# A minibinder for OHCU decarboxylase, swap by swap

The starting design is a 68-residue minibinder that lays its second helix against a largely helical surface of OHCU decarboxylase from Rhodobacterales. All structures and binding effects described here are computed, not measured.

Target sequence: MNLTCQTRDLLALRALTLECAKEAVAWGWALIDAEHYPDGAFALTALSAPYHWSEINALVDQTTRELGLLTPADQAEATRWLAHGHLSDIVASGGEDFASLKLVSRLWFDHETPDLHIFYQLKHAIREVEAAGEQAHVAGLTRANRREMLVAEAERWLAAHPVPDPFSGAAG

Starting design: SRRLERRIAEAEQRIQKLIAQLANTPRGDTARRLQLKQQLDDAYNVSVGLLAERVARAAAGDDSDDDD

At one end of that helix, binder Arg33 and Lys37 form salt bridges with target Glu112. In the middle, binder Leu40, Asp41 and Tyr44 gather around target Tyr120. Farther along, binder Val48 meets target Arg127 and Glu128. From the first helix, binder Ile15 and Leu22 touch target His137 and Trp108, respectively.

Each candidate carries swaps in the binder and is compared with the working design, the best so far.

## Lysine 37 to arginine

With arginine at 37, the candidate ranks better and becomes the working design. Like lysine, arginine lies against target Trp108 and Phe109, hydrogen-bonds to the Phe109 backbone and pairs with Glu112. Its flat guanidinium group may suit this aromatic and acidic site. Nearby, binder Asp41 gains a backbone hydrogen bond with target Tyr120.

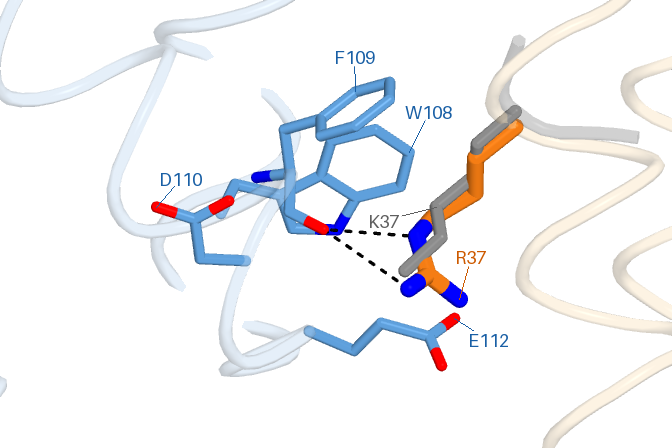
Lysine 37 (gray) to arginine (orange), with target Trp108, Phe109, Asp110 and Glu112 in blue. Throughout, dashed lines are the polar contacts of just the one model drawn; the text follows the consensus of the predictions, so the two can differ.

## Valine 48 to leucine

When leucine replaces valine 48, predicted affinity increases, and the swap is kept. Both residues rest against target Arg127 and Glu128. The longer leucine probably covers the hydrocarbon stems of these charged side chains more fully.

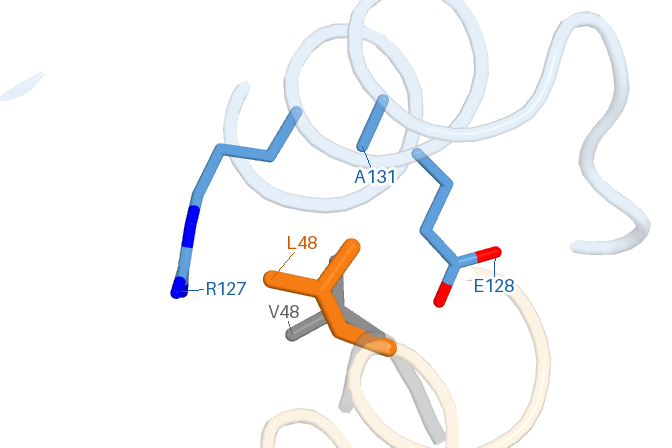
Valine 48 to leucine, beside target Arg127, Glu128 and Ala131.

## Arginine 33 to histidine and leucine 34 to methionine

Histidine at 33 and methionine at 34 together rank far worse. Histidine touches target Glu112 but loses the salt bridge, while methionine gives up leucine's faint contact with target Phe109. Binder Ile15 gains contact with target His137. The lost charge pair is a plausible cause, though neither swap is tested alone.

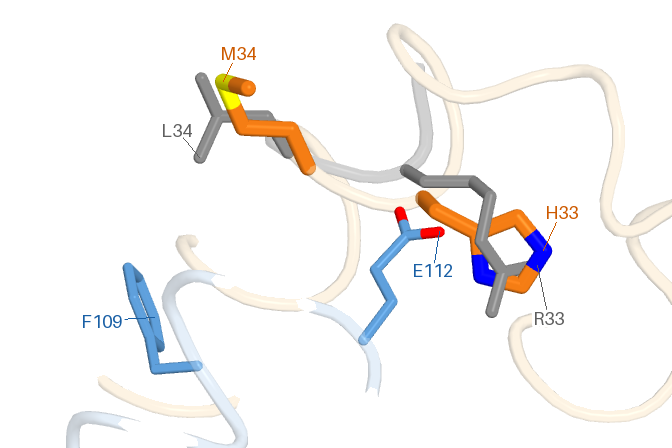
Arginine 33 to histidine and leucine 34 to methionine, near target Phe109 and Glu112.

## Arginine 37 to methionine and asparagine 45 to glutamine

Combining methionine at 37 with glutamine at 45 makes a far poorer predicted binder. No reliable placement on the target emerges, so the new contacts are unknown. Methionine cannot reproduce arginine's salt bridge with target Glu112, and glutamine might disturb asparagine's hydrogen bond to target Arg127.

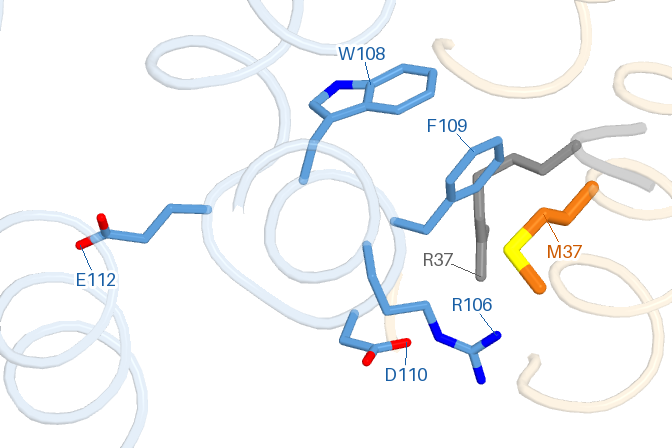
Arginine 37 to methionine, with target Arg106, Trp108, Phe109 and Glu112.

## Arginine 37 to lysine

Returning position 37 to lysine is expected to hurt, so arginine stays. The position keeps its contacts, but the backbone hydrogen bond between binder Asp41 and target Tyr120 disappears. This mirrors the first candidate and suggests a subtle effect on how the helix sits.

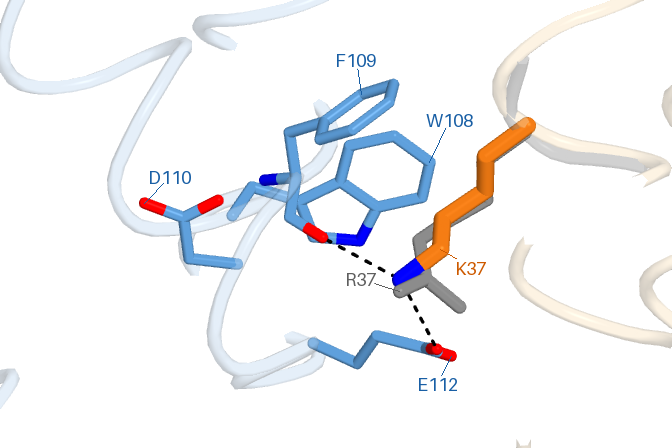
Arginine 37 to lysine, beside target Trp108, Phe109 and Glu112.

## Arginine 37 to leucine

Leucine at 37 comes out far behind in the prediction. It still lies against target Trp108 and Phe109, but loses the hydrogen bond to the Phe109 backbone and all contact with Glu112. Hydrophobic contact alone appears insufficient here.

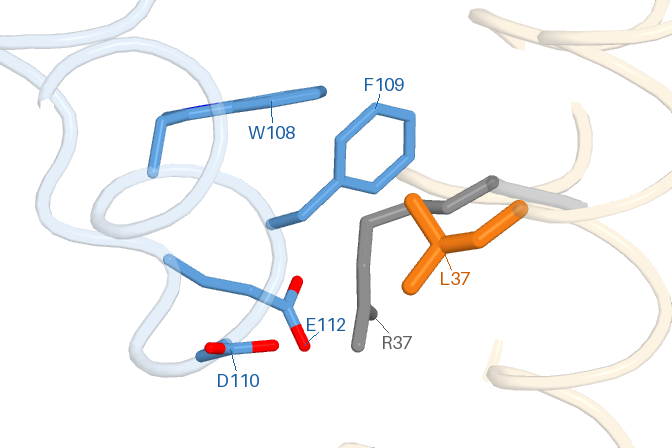
Arginine 37 to leucine, near target Trp108, Phe109 and Glu112.

## Asparagine 45 to glutamine

Glutamine at 45 alone leaves predicted affinity about unchanged and is not adopted. The hydrogen bond to target Arg127 fades to a glancing contact, so it seems dispensable. This points to methionine 37 as the likely liability in the earlier pair.

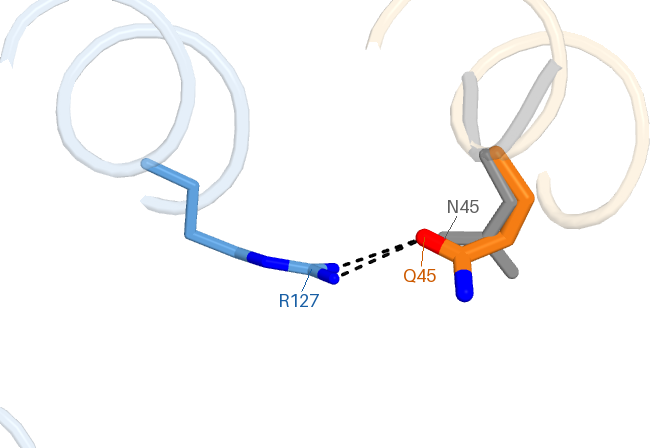
Asparagine 45 to glutamine, next to target Arg127.

## Arginine 37 to histidine

The candidate with histidine at 37 ranks far worse. The ring touches the same target residues, but a hydrogen bond replaces the salt bridge to Glu112, and the bond to the Phe109 backbone is lost. Binder Leu40 gains contact with target Trp108, while binder Asp41 loses its backbone bond with target Tyr120. Short and mostly neutral, histidine probably lacks the necessary reach and charge.

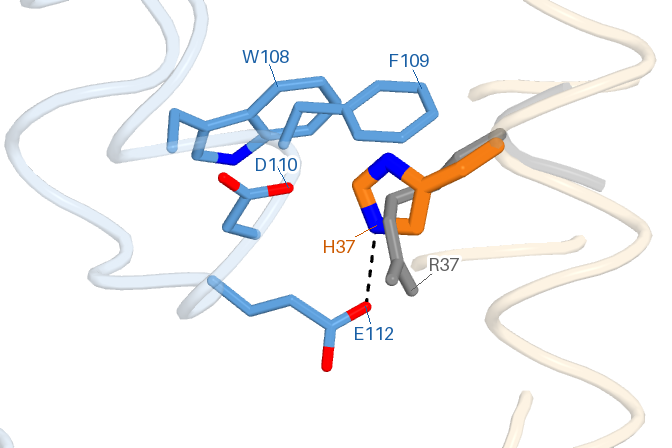
Arginine 37 to histidine, with target Trp108, Phe109 and Glu112.

## Tyrosine 44 to histidine

With histidine at 44, predicted affinity decreases sharply. Either ring sits among target Tyr120, His124 and His137, but the smaller, more polar histidine may fill this aromatic niche less well. Elsewhere, binder Ser47 loses a hydrogen bond to target Glu128, and binder Ile15 gains contact with target His137.

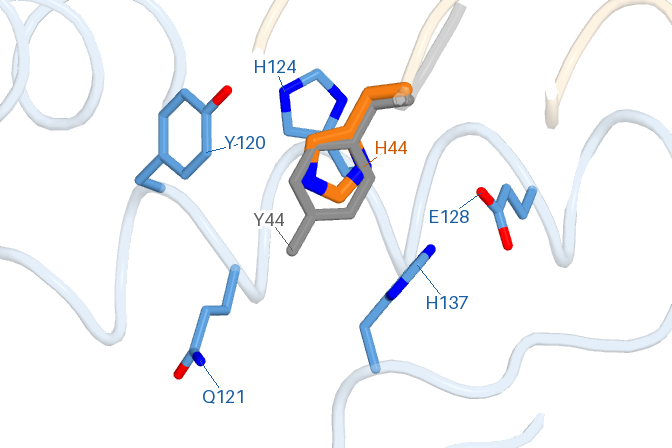
Tyrosine 44 to histidine, among target Tyr120, His124 and His137.

## Aspartate 41 to lysine

Lysine at 41 is expected to hurt greatly, and the candidate finds no convincing bound arrangement. Aspartate touches target Phe109 and hydrogen-bonds to target Tyr120. A longer, positive side chain cannot accept a hydrogen bond as the carboxylate does, and may also crowd the center of the interface.

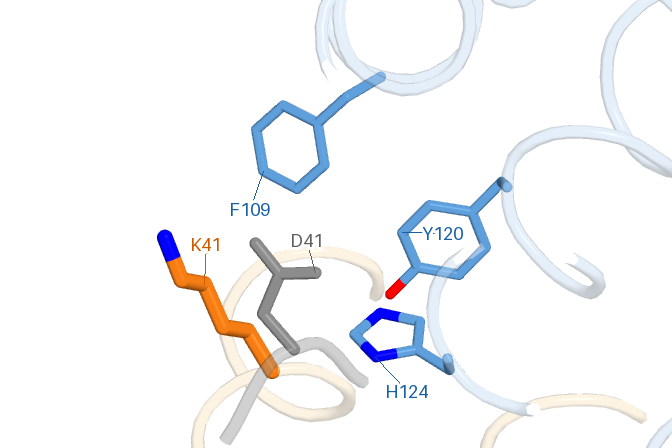
Aspartate 41 to lysine, overlaid on the earlier design's pose beside target Phe109, Tyr120 and His124.

## Isoleucine 19 to glutamate and glutamine 38 to isoleucine

Glutamate at 19 with isoleucine at 38 comes out ahead in the prediction, and both enter the working design. On the first helix, isoleucine 19 has no lasting partner, whereas glutamate hydrogen-bonds to target His117 and Gln121. Position 38 only grazes target Phe109 before and after. Binder Ile15 and Arg27 also gain contacts with target His137 and Pro114, respectively. The new hydrogen bonds may explain the gain, but neither swap is isolated.

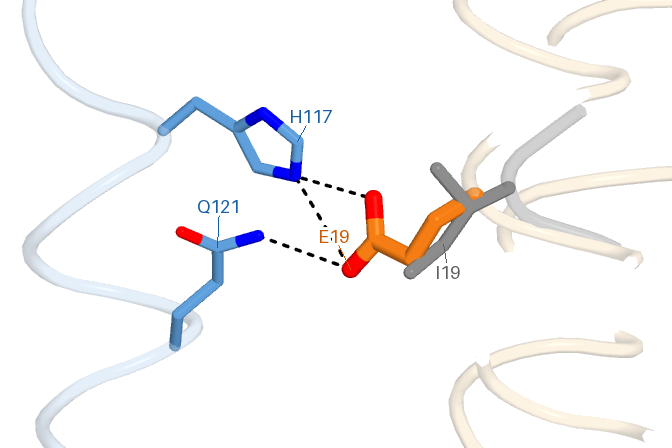
Isoleucine 19 to glutamate, near target His117 and Gln121.

## Tyrosine 44 to arginine and leucine 51 to alanine

With arginine at 44 and alanine at 51, the candidate ranks far worse and cannot be placed with confidence. A flexible cation replaces the ring that meets target Tyr120, His124 and His137, and alanine removes most of the side chain resting on target Glu128. Either could be responsible.

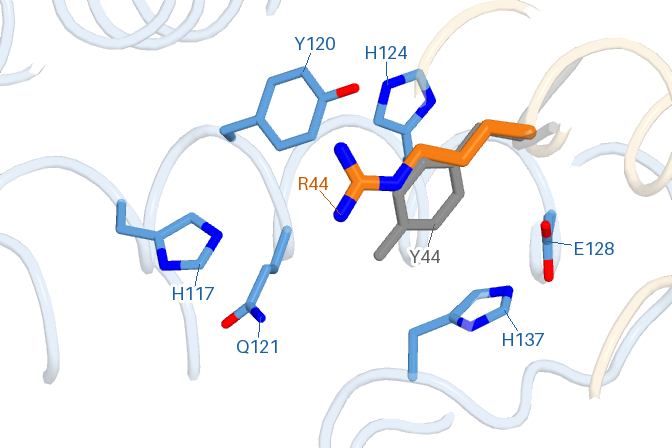
Tyrosine 44 to arginine, overlaid on the earlier design's pose among target Tyr120, His124 and His137.

## Leucine 22 to isoleucine and arginine 33 to asparagine

Isoleucine at 22 plus asparagine at 33 gives a poorer predicted binder. Isoleucine loses leucine's hold on target Trp108, and neutral asparagine touches target Glu112 without the salt bridge. Hydrogen bonds from binder Asn45 and Ser47 to target Arg127 and Glu128 also vanish, so the cost may be spread across several sites.

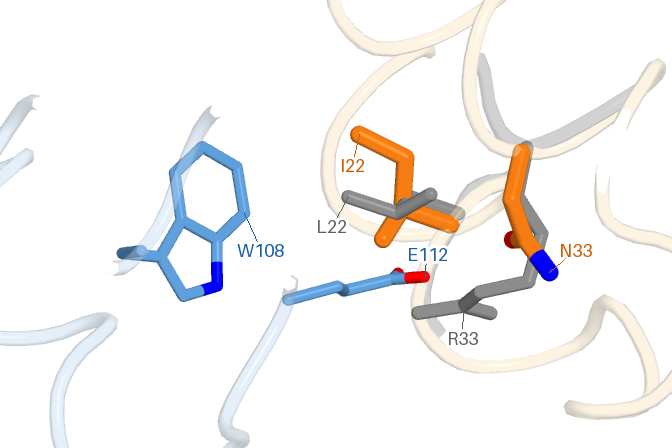
Leucine 22 to isoleucine and arginine 33 to asparagine, with target Trp108 and Glu112.

## Arginine 37 to valine

Valine at 37 falls far behind in the prediction. Like leucine, it retains contact with target Trp108 and Phe109 but forfeits the backbone hydrogen bond and the salt bridge to target Glu112, again suggesting that the charged tip matters.

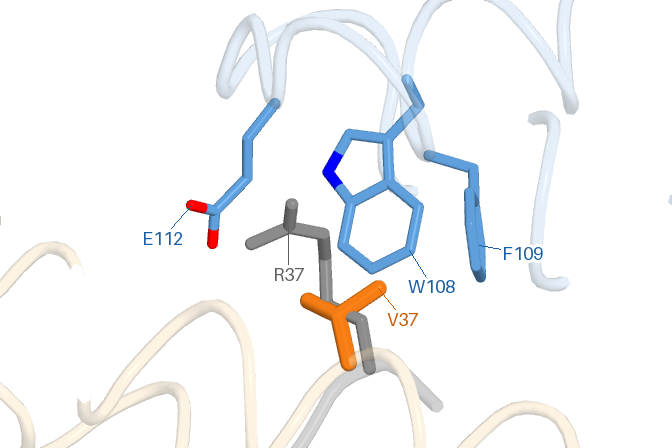
Arginine 37 to valine, beside target Trp108, Phe109 and Glu112.

## Tyrosine 44 to threonine

Threonine at 44 makes a far poorer predicted binder. It still touches target His124 and His137 but no longer reaches Tyr120. New contacts from binder Glu12 and Leu51 to target Ala136 and Glu134 do not compensate. As with histidine, the niche is probably underfilled.

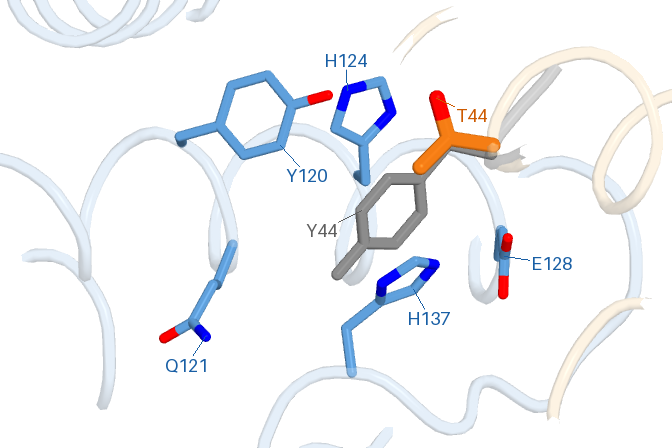
Tyrosine 44 to threonine, among target Tyr120, His124 and His137.

## Arginine 37 to lysine, alongside binder Glu19 and Ile38

In this background, lysine at 37 ranks about level with arginine, which is retained. Its direct contacts are the same, although binder Glu19 loses its hydrogen bond to target Gln121. Arginine's earlier advantage seems to depend on the rest of the binder; the contacts do not settle why.

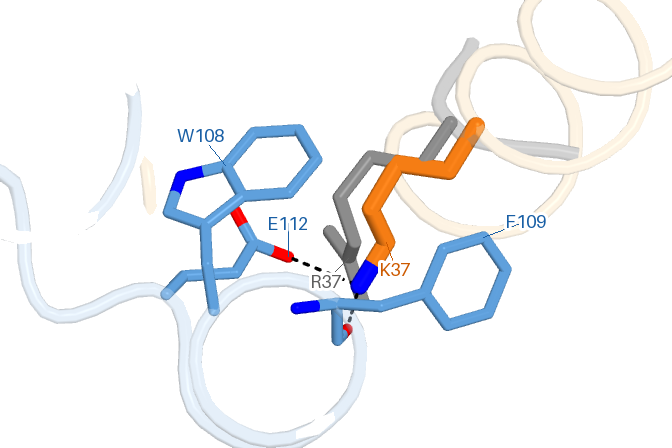
Arginine 37 to lysine, with target Trp108, Phe109 and Glu112.

## Glutamate 19 to leucine and arginine 33 to threonine

With leucine at 19 and threonine at 33, predicted affinity decreases steeply. Leucine only brushes target His117, giving up the hydrogen bonds to it and to Gln121. Threonine touches target Glu112 without a salt bridge, and binder Arg37 loses its own pairing with that residue. Binder Asp41 gains a hydrogen bond to target His124, while binder Ser47 loses one to target Glu128. The lost polar contacts probably account for the drop, but each swap's share is unknown.

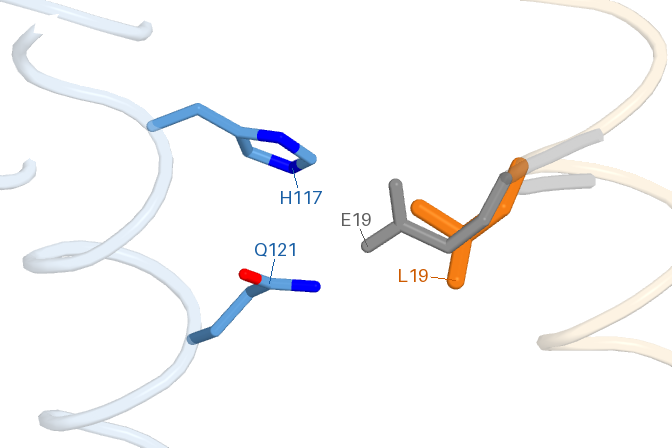
Glutamate 19 to leucine, near target His117 and Gln121.

## The resulting design

The best design overall carries isoleucine 19 to glutamate, lysine 37 to arginine, glutamine 38 to isoleucine and valine 48 to leucine. It ranks far better than the starting design, and its interface is predicted with confidence.

Final design: SRRLERRIAEAEQRIQKLEAQLANTPRGDTARRLQLRIQLDDAYNVSLGLLAERVARAAAGDDSDDDD

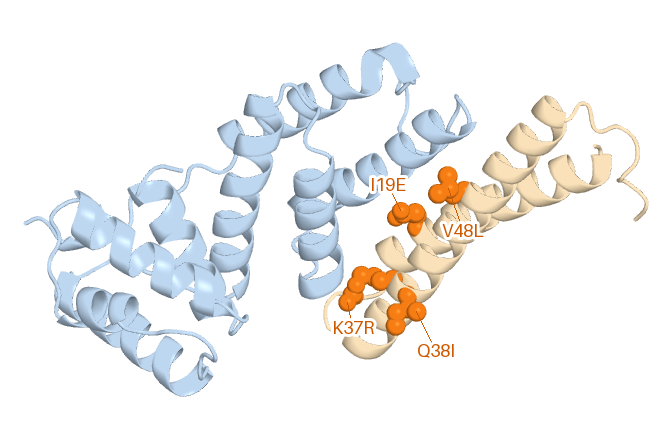
The final complex, with the target in pale blue, the binder in pale orange and the side chains that differ from the start as orange spheres.

## What this target wants from a binder

The predictions favor an interface built on binder positions 37, 41 and 44, along one face of the second helix. Position 37 calls for a long, positive side chain that lies against target Trp108 and Phe109 and reaches Glu112. Arginine matches or beats lysine there, and every neutral replacement tried ranks far worse. Around target Tyr120, the preferred residues are a hydrogen-bonding aspartate at 41 and a large aromatic tyrosine at 44.

Beyond this core, leucine is favored over valine at 48, while 45 accepts asparagine or glutamine. Paired swaps suggest, less firmly, keeping arginine at 33 for target Glu112 and glutamate at 19 for target His117 and Gln121. The changes the predictions most clearly warn against are removing the charge at 37, reversing it at 41 and shrinking the side chain at 44.